The target was an Asp23/Gls24 family envelope stress response protein from Tissierellia, or possibly one domain of it: MEFNNELGKVSINPVVVKTIVANVLRESYGVSGLANVSPKDGIYQLLGWDNSSKGVHVALKDNNIFIDLHIVVQYGIKISTVCENVIENVKYNVENLTGLKVKSVNVNVQGIKVEGN

The starting binder was an antibody Fv, made of heavy and light variable domains: VH: QVQLVQSGAEVKKPGSSVKVSCKTSGGTSRYIVVNWVRQAPGQGPEWMGRVLIVFDVINYAQKFQGRITITADKSTSTAYMELSSLTSEDTAIYYCARGAPGGDPYALAYWGQGTLVTVSS VL: QSVLTQPPSASGTPGQRVTISCSGSSSNIGSSGVNWYQHLPGTAPKLLMSSNNKRASGVPARFSGSKSGTSASLAISGLRSEDEADYYCASVDRTFMGIVFGGGTKLTVL

Predicted complex (target, then binder):
């Protein structure tokens, strides 16, 4: 995956961004995991953390990184607060670690997981 | 402890290139980001670019785009900065620097000793 | 010319409080934290403050920092002769994700 800025070409493997995001989410309060969503029928599967990069979708447009996440949240948390924190932390960590601009982080809550089950 | 050790001083002719190395050691960091900063006599510091070593993710300052190449060797934890088409205005001390382990990569807590590059005919 | 604006010099007598200003824009200080560096001749710069007001390890409590809008300030209370140095502010410009520096302030202790 490549993109250009005013000064030249930047080449980045999307796995880099996906790996960073998965690690951020593993440490995020209220997030039980990432989900893989079938593009055909929209059915999701909760991913193990070792495979969680599949639940992170990365795109480049106009020299910006766009991130779409499909998450499963913990039962009994305030979903809006979890999503706001995920957006902020993912954007901040990807930008500061890669040195690349993130234009958007979209979070899709696919389900709720009851703790301890 | 985190240490950054740079290659020695260099004297270069106009039009040539210089390549400075920076070996990092110490600390336990998942992500090591090496920044390059130079300071010419009588001027403030100037950021040149950076590399995230483990993934070779590189960002260059606009001023140096086209003349600068930053690379990394993951096996030795060494970053390199090469500046081409040198002029006398490139005479400066060149530093590599990084953030604290687990901290903000842009808060440059650790610095190499500096490499003086003198460009003269 | 530096991206961030600092006064070129400042001075004070021992025991006084001195403030060094740093002015930027919405794309740098307005969007990112401010870091401060102390620079003694013949040595590498030393990180003094990060995230506007967090002192680096070993930095005395008489150093403090603040940020408001697109401006930041470093304050040194109880000024001492060993505080004589060059001071640089820095931030991250979020439009290109690079560090921008001030031109520096030479602090003289009288």
């Amino acid at each position: 995956m490549e993109f250009n800025n005013e000064l030249g070409k930047v080449s980045i493997n999307p796995v880099v961004v996906k790996t960073i995001v998965a690690n951020v989410l593993r440490e995020s309060y209220g997030v039980s995991g990432l989900a893989n969503v079938s593009p055909k029928d929209g059915i999701y599967q909760l991913l193990g953390w070792d495979n969680s990069s599949k639940g992170v979708h990365v795109a480049l447009k106009d020299n910006n990184i766009f991130i779409d996440l499909h998450i499963v949240v913990q039962y009994g948390i305030k979903i809006s607060t979890v999503c706001e924190n995920v957006i902020e932390n993912v954007k901040y960590n990807v930008e500061n670690l890669t040195g690349l601009k993130v234009k958007s982080v979209n979070v899709n809550v696919q389900g709720i997981k009851v703790e301890g089950n | 402890q985190v240490q950054l050790v740079q290659s020695g001083a260099e004297v270069k002719k106009p039009g040539s290139s210089v390549k400075v190395s920076c070996k990092t050691s110490g600390g336990t960091s998942r992500y090591i980001v090496v920044n390059w900063v130079r300071q010419a006599p009588g001027q403030g510091p100037e950021w040149m670019g950076r590399v995230l070593i483990v993934f070779d993710v590189i960002n260059y300052a606009q001023k140096f785009q086209g003349r600068i190449t930053i690379t990394a060797d993951k096996s030795t934890s060494t970053a390199y900065m090469e500046l081409s088409s040198l002029t006398s205005e490139d005479t400066a001390i060149y530093y590599c620097a990084r953030g604290a382990p687990g901290g903000d990569p842009y808060a440059l807590a650790y610095w190499g000793q500096g490499t003086l590059v003198t460009v003269s005919s | 010319q530096s991206v961030l604006t600092q006064p070129p010099s400042a001075s004070g007598t021992p025991g006084q409080r001195v403030t060094i200003s740093c002015s930027g824009s919405s794309s740098n200080i307005g969007s990112s934290g401010v870091n401060w560096y102390q620079h003694l001749p013949g040595t590498a710069p030393k990180l003094l403050m990060s995230s506007n007001n967090k002192r680096a390890s070993g930095v005395p409590a008489r150093f403090s920092g603040s940020k408001s809008g697109t401006s930041a300030s470093l304050a040194i209370s109880g000024l001492r002769s060993e505080d004589e140095a060059d001071y640089y502010c820095a931030s991250v410009d979020r439009t290109f994700m690079g560090i921008v520096f001030g031109g520096g302030t030479k602090l003289t202790v009288l």

The site centered on a helical stretch containing K91, Y92, E95, N96, L97 and T98, followed by a loop at G99, L100 and K101. It also took in helical V16, T19, I20 and N23, strand residues V10 and I12, and a loop at E6, L7 and G8. Target residues carry no prefix here, while H: and L: mark the antibody's heavy and light chains, each numbered sequentially. All structures and binding effects below were predicted, and none was measured.

At the start, H:R50 hydrogen-bonded to the backbone of N96 and L97, and H:P105 and H:Y106 rested against N96. H:Y31 reached I20, N23 and L97, H:F55 lay on V16, and L:R94 formed a salt bridge with E95.

## Candidate 1: H:A107T and L:S31A

The first candidate changed A to T at position H:107 and S to A at position L:31, in CDR-H3 and CDR-L1 respectively. Neither original residue made a lasting contact with the target.

Predicted affinity increased, and both changes were kept. The new residues also stayed clear of the target, although H:R30 now lay against N23. Any benefit was probably indirect, and could not be assigned to either change alone.

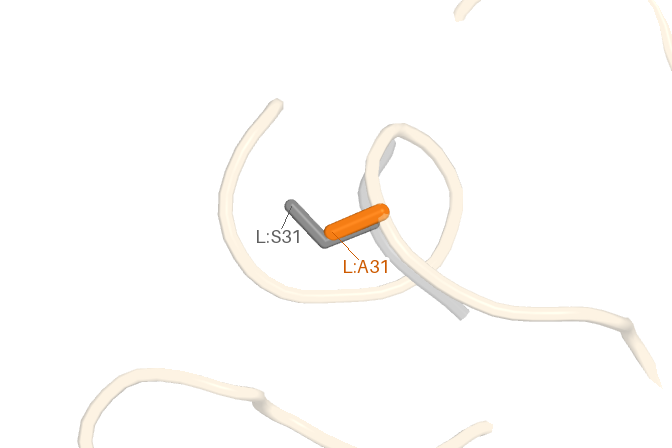
Position L:31 changing from S (gray) to A (orange), with no target residue (blue in the close-ups) near enough to be drawn. Here and below, any dashes link polar atoms that lie close in one sampled model; the text goes by what most predictions agree on, which may be fewer bonds.

## Candidate 2: H:R30L and H:Y106F

Next came R to L at position H:30, in CDR-H1, and Y to F at position H:106, in CDR-H3. The arginine had touched N23, and the tyrosine N96.

The pair was computed to be strongly unfavorable. H:F106 still met N96, but H:L30 only grazed N23, the pose shifted, and H:N59 left G99. Both changes removed polar groups beside asparagines, which may have mattered, though their effects could not be separated.

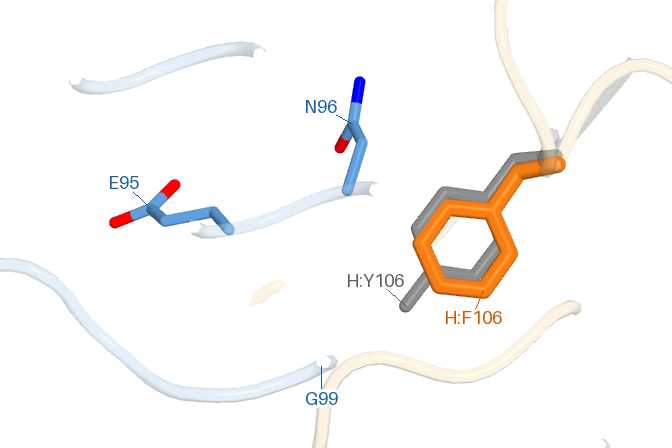
The Y to F change at H:106, with target residues E95, N96 and G99.

## Candidate 3: H:Y106Q

This candidate changed Y to Q at position H:106, replacing the ring against N96 with a flexible amide.

It came out behind in the prediction. The glutamine found no stable partner, and contacts from H:N59 to G99, H:P105 to L97 and L:M97 to K101 disappeared. New ones from H:L52 to L97 and H:V57 to I12 apparently did not compensate. The ring may have helped position its neighbors.

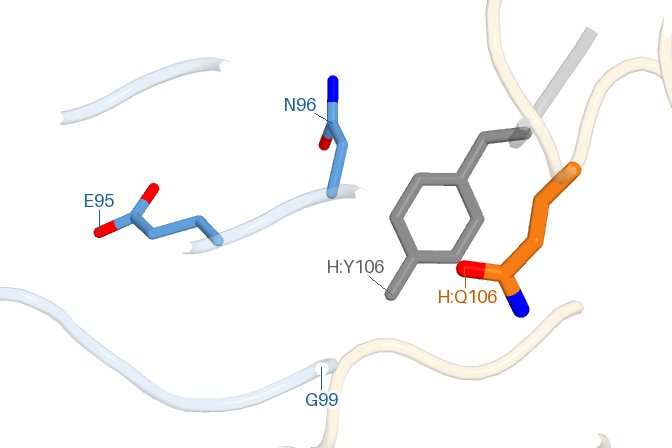
The Y to Q change at H:106, beside E95, N96 and G99 of the target.

## Candidate 4: H:P105Q

One residue earlier in CDR-H3, the change was P to Q at position H:105. The proline had nestled against N96 and L97.

The result was expected to be a stronger binder and became the best design so far. H:Q105 lay against N96 and made a backbone hydrogen bond to it, and H:G103 gained one too. Proline lacks a backbone NH and restricts the chain, so replacing it plausibly let the loop engage this asparagine.

Elsewhere, H:L52 met L97 and H:V57 met I12. Meanwhile H:R30 eased away from N23, H:Y106 eased away from N96, and L:R94 lost its hydrogen bond to N96.

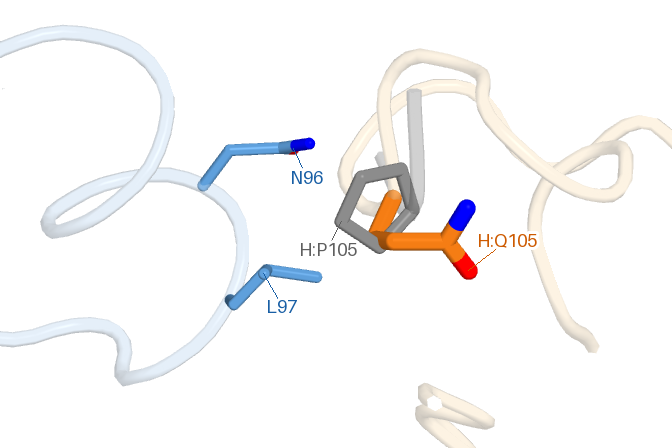
The P to Q change at H:105, with target residues N96 and L97.

## Candidate 5: H:D104P

The neighboring CDR-H3 residue went from D to P at position H:104. The aspartate had only brushed Y92 and N96.

Predicted affinity was essentially unchanged, and the aspartate stayed. Proline made equally faint contact, while L:R94 came near the similarly charged K91. The acid seemed to contribute little here, and proline offered nothing more.

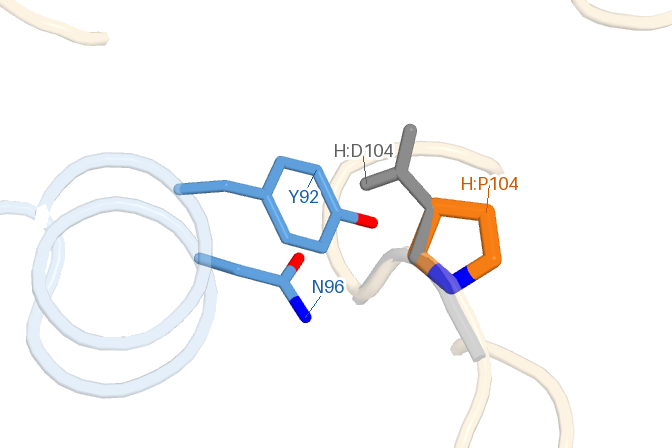
The D to P change at H:104, near the target's Y92 and N96.

## Candidate 6: H:Q105P and L:M97G

This candidate combined Q to P at position H:105 with M to G at position L:97, in CDR-L3. The glutamine had been hydrogen-bonded through the backbone to N96, and the methionine had stretched across E95, G99 and K101.

It fell far behind in the prediction. Proline still touched N96, but the hydrogen bonds from H:103 and H:105 were gone. Glycine, having no side chain, left the methionine's patch uncovered, though H:F55 picked up T19. Either loss could have accounted for the decline.

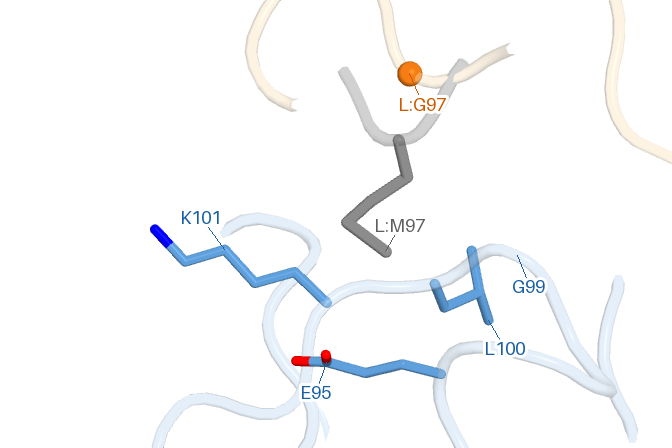
The M to G change at L:97, with target residues E95, G99, L100 and K101.

## Candidate 7: H:R50E

In CDR-H2, the change was R to E at position H:50. The arginine had hydrogen-bonded to the backbone of N96 and L97.

Predicted affinity decreased sharply, and no reliable bound arrangement emerged. Backbone carbonyls near the end of a helix are often free to accept hydrogen bonds, which arginine can donate. Glutamate cannot, and its negative charge would probably have been unwelcome there.

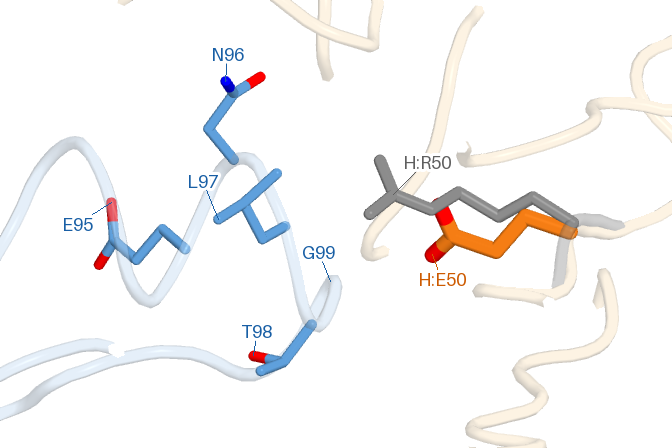
The R to E change at H:50, overlaid on the earlier design's pose, with target residues E95 through G99.

## Candidate 8: H:V33D

Here the change was V to D at position H:33, a CDR-H1 residue in glancing contact with L97.

This was expected to be a much weaker binder, and its placement on the target was uncertain. A likely reason was the cost of shielding a charge from water beside a hydrophobic leucine.

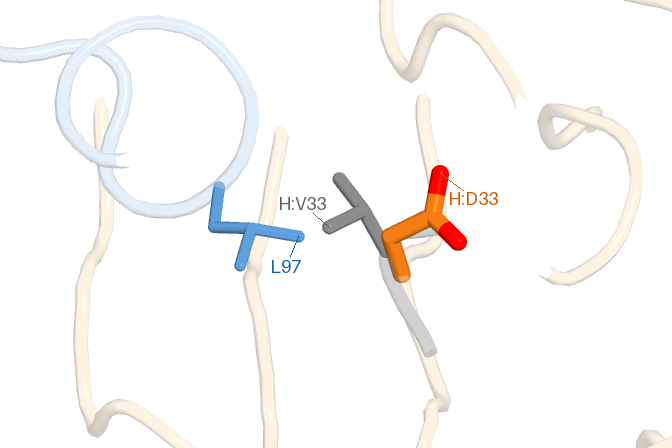
The V to D change at H:33, placed on the earlier design's pose next to the target's L97.

## Candidate 9: H:R50Q and H:G103L

This candidate paired R to Q at position H:50 with G to L at position H:103. The arginine had bonded to the N96 and L97 backbone, and the glycine's backbone to N96.

The combination was computed to be highly unfavorable, with no trustworthy pose. Glutamine can donate hydrogen bonds but lacks arginine's reach and charge, and leucine may have crowded or reshaped CDR-H3. Neither change could be blamed individually.

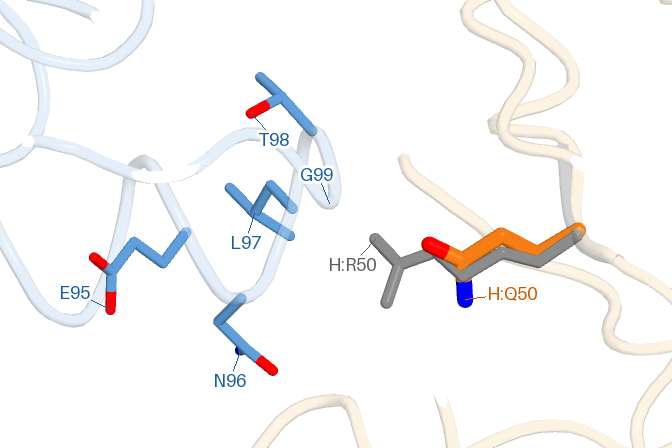
The R to Q change at H:50, superimposed on the earlier design's pose, with target residues E95 through G99.

## Candidate 10: H:Y31F and H:V33I

Both changes lay in CDR-H1: Y to F at position H:31 and V to I at position H:33. The tyrosine had hydrogen-bonded to N23 and leaned on L97, which the valine just skimmed.

Predicted affinity decreased. Both new residues pressed against L97, H:F31 also reached I20, and H:V57 met V16. However, the bond to N23 was gone, and H:L52 lost contact with L97. The missing hydroxyl and crowding around L97 were both possible causes.

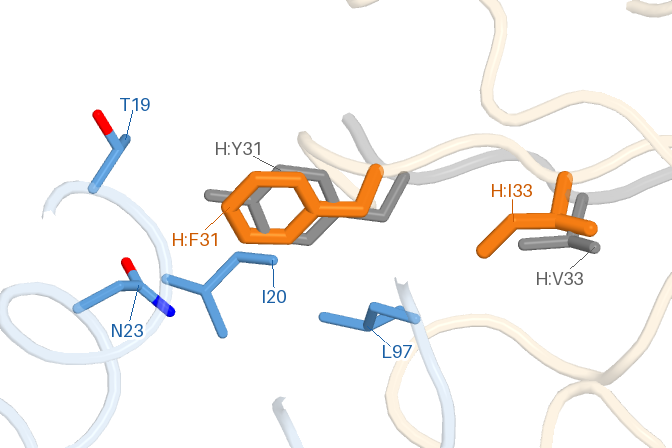
The Y to F change at H:31 and V to I change at H:33, with target residues T19, I20, N23 and L97.

## Candidate 11: H:Y31F

This time Y to F at position H:31 was made alone, removing the hydroxyl from the residue that bridged N23 and L97.

It came out about level in the prediction, so tyrosine was retained. Phenylalanine lay against I20, N23 and L97, while H:V33 closed on L97 and H:F55 on T19. This packing may have offset the lost hydrogen bond. The comparison pointed to isoleucine as the liability in candidate 10, at least alongside H:F31.

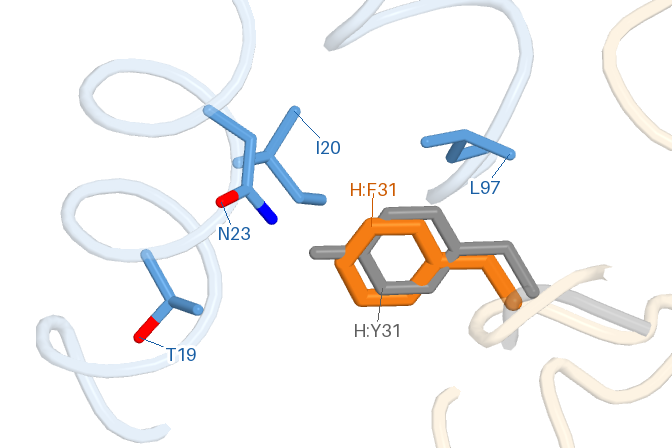
The Y to F change at H:31, among the target's T19, I20, N23 and L97.

## Candidate 12: H:L52F and H:V57P

In CDR-H2, L to F at position H:52 was combined with V to P at position H:57. The leucine had contacted L97, and the valine I12 and T98.

A large drop in predicted affinity followed, and the complex could not be modelled with confidence. The larger ring might have overfilled the space beside L97, or proline might have distorted the backbone.

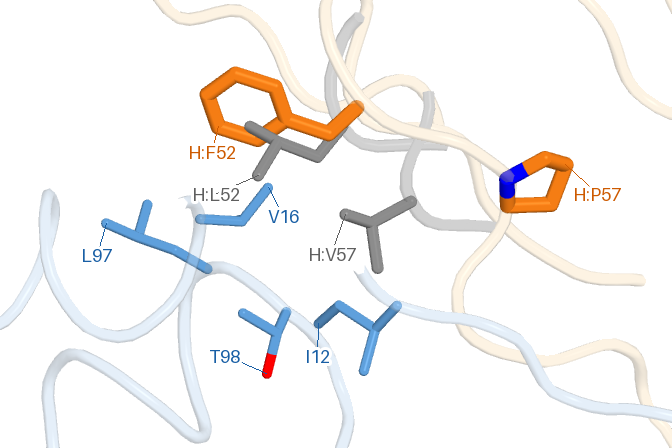
The L to F change at H:52 and V to P change at H:57, laid over the earlier design's pose, with target residues I12, V16, L97 and T98.

## Candidate 13: H:R30K and H:D104Y

This candidate changed R to K at position H:30 and D to Y at position H:104. Both old residues had made only marginal contact, the arginine with N23 and the aspartate with Y92 and N96.

It came out ahead in the prediction, and both changes joined the best design so far. H:Y104 settled against Y92 and N96, H:K30 had no consistent contact, and L:R94 approached the positive K91. A broad aromatic ring could cover surface that aspartate and proline had hardly reached. That made tyrosine the likelier contributor, although it was not tried alone.

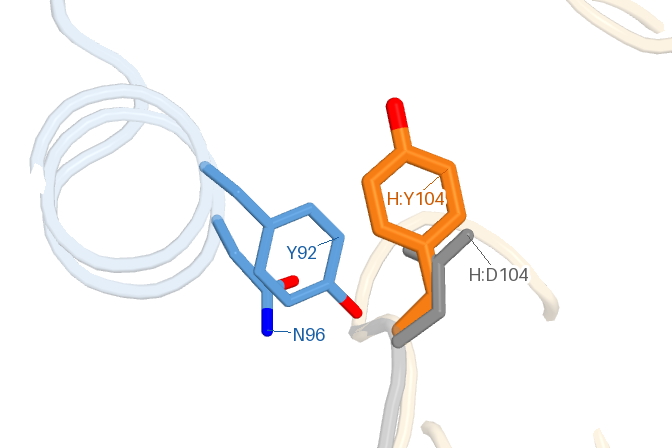
The D to Y change at H:104, with target residues Y92 and N96.

## Candidate 14: H:F55D

The next change was F to D at position H:55, in CDR-H2, where the ring had rested on V16.

It was computed to be unfavorable. The antibody adopted a different pose, with the aspartate forming a salt bridge to K78 and lying against T81, to which it also hydrogen-bonded. Removing a hydrophobic partner for V16 probably destabilized the original arrangement, and the new polar contacts did not make up for it.

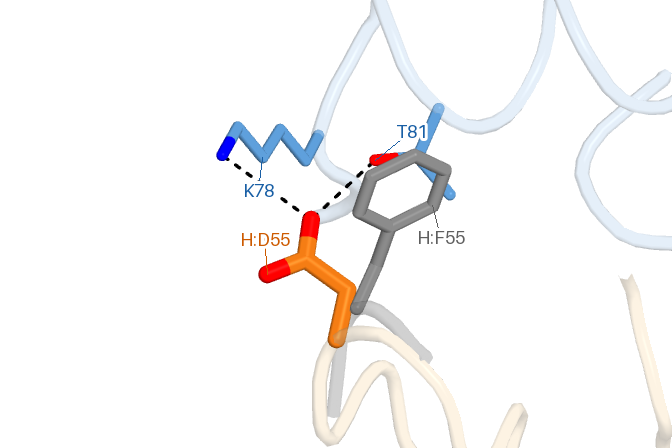
The F to D change at H:55, with the old binder laid onto the new pose, beside the target's K78 and T81.

## Candidate 15: H:Y106G

This candidate changed Y to G at position H:106. By now, the tyrosine only lightly touched E95, N96 and G99.

The variant was expected to be a far weaker binder, and no dependable pose was found. Such faint contacts did not explain the loss. As candidate 3 had suggested, the ring may have braced the surrounding loops, and glycine would also have made CDR-H3 more flexible.

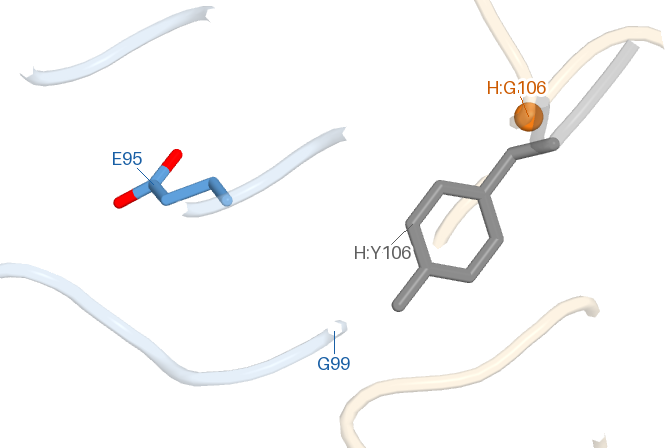
The Y to G change at H:106, set onto the earlier design's pose, with target residues E95 and G99.

## Candidate 16: H:Q105P

Here Q to P at position H:105 was made by itself. The glutamine had lain against N96 and formed a backbone hydrogen bond to it.

Predicted affinity decreased steeply. Proline kept the packing, but the hydrogen bonds from H:103 and H:105 vanished again. This mirrored candidate 4 and supported the idea that those bonds mattered. It also suggested that proline alone could have explained candidate 6, leaving the worth of L:M97 unsettled.

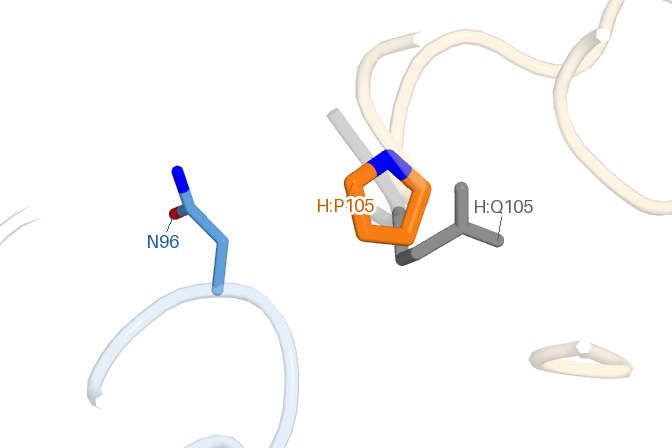
The Q to P change at H:105, next to the target's N96.

## The final design

The best design overall was candidate 13, which came out far ahead of the start in the prediction and had a confidently modelled interface. It carried H:K30, H:Y104, H:Q105, H:T107 and L:A31.

Its sequence was: VH: QVQLVQSGAEVKKPGSSVKVSCKTSGGTSKYIVVNWVRQAPGQGPEWMGRVLIVFDVINYAQKFQGRITITADKSTSTAYMELSSLTSEDTAIYYCARGAPGGYQYTLAYWGQGTLVTVSS VL: QSVLTQPPSASGTPGQRVTISCSGSSSNIGASGVNWYQHLPGTAPKLLMSSNNKRASGVPARFSGSKSGTSASLAISGLRSEDEADYYCASVDRTFMGIVFGGGTKLTVL

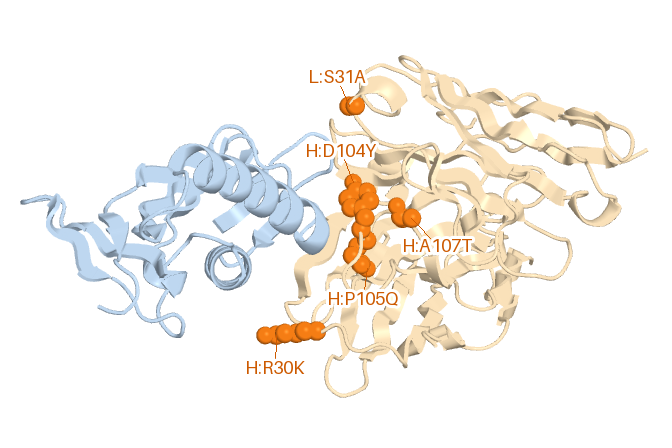
The whole final complex, with the target in pale blue, the binder in pale orange and side chains that differ from the start as orange spheres.

## What this target wants

The predictions favored a binder built around N96 and L97. That meant arginine at H:50 to donate hydrogen bonds to their backbone, and a CDR-H3 backbone able to bond to N96, with glycine at H:103 and glutamine at H:105. Tyrosine at H:104 appeared to help by covering Y92 and N96, and tyrosine at H:106 was preferred despite its light contact.

Around that center, the predictions favored closely fitting hydrophobic side chains: either tyrosine or phenylalanine at H:31, valine at H:33 beside L97, and phenylalanine at H:55 on V16. The final design also kept H:L52 on L97, H:V57 on I12 and T98, L:M97 across E95, G99 and K101, and the L:R94 salt bridge to E95, though none of these was tested alone.

The changes to avoid, according to the predictions, were acids at H:33, H:50 or H:55, proline at H:105, and loss of the tyrosine at H:106. Extra bulk around L97 also looked risky, although it was only tried alongside other changes.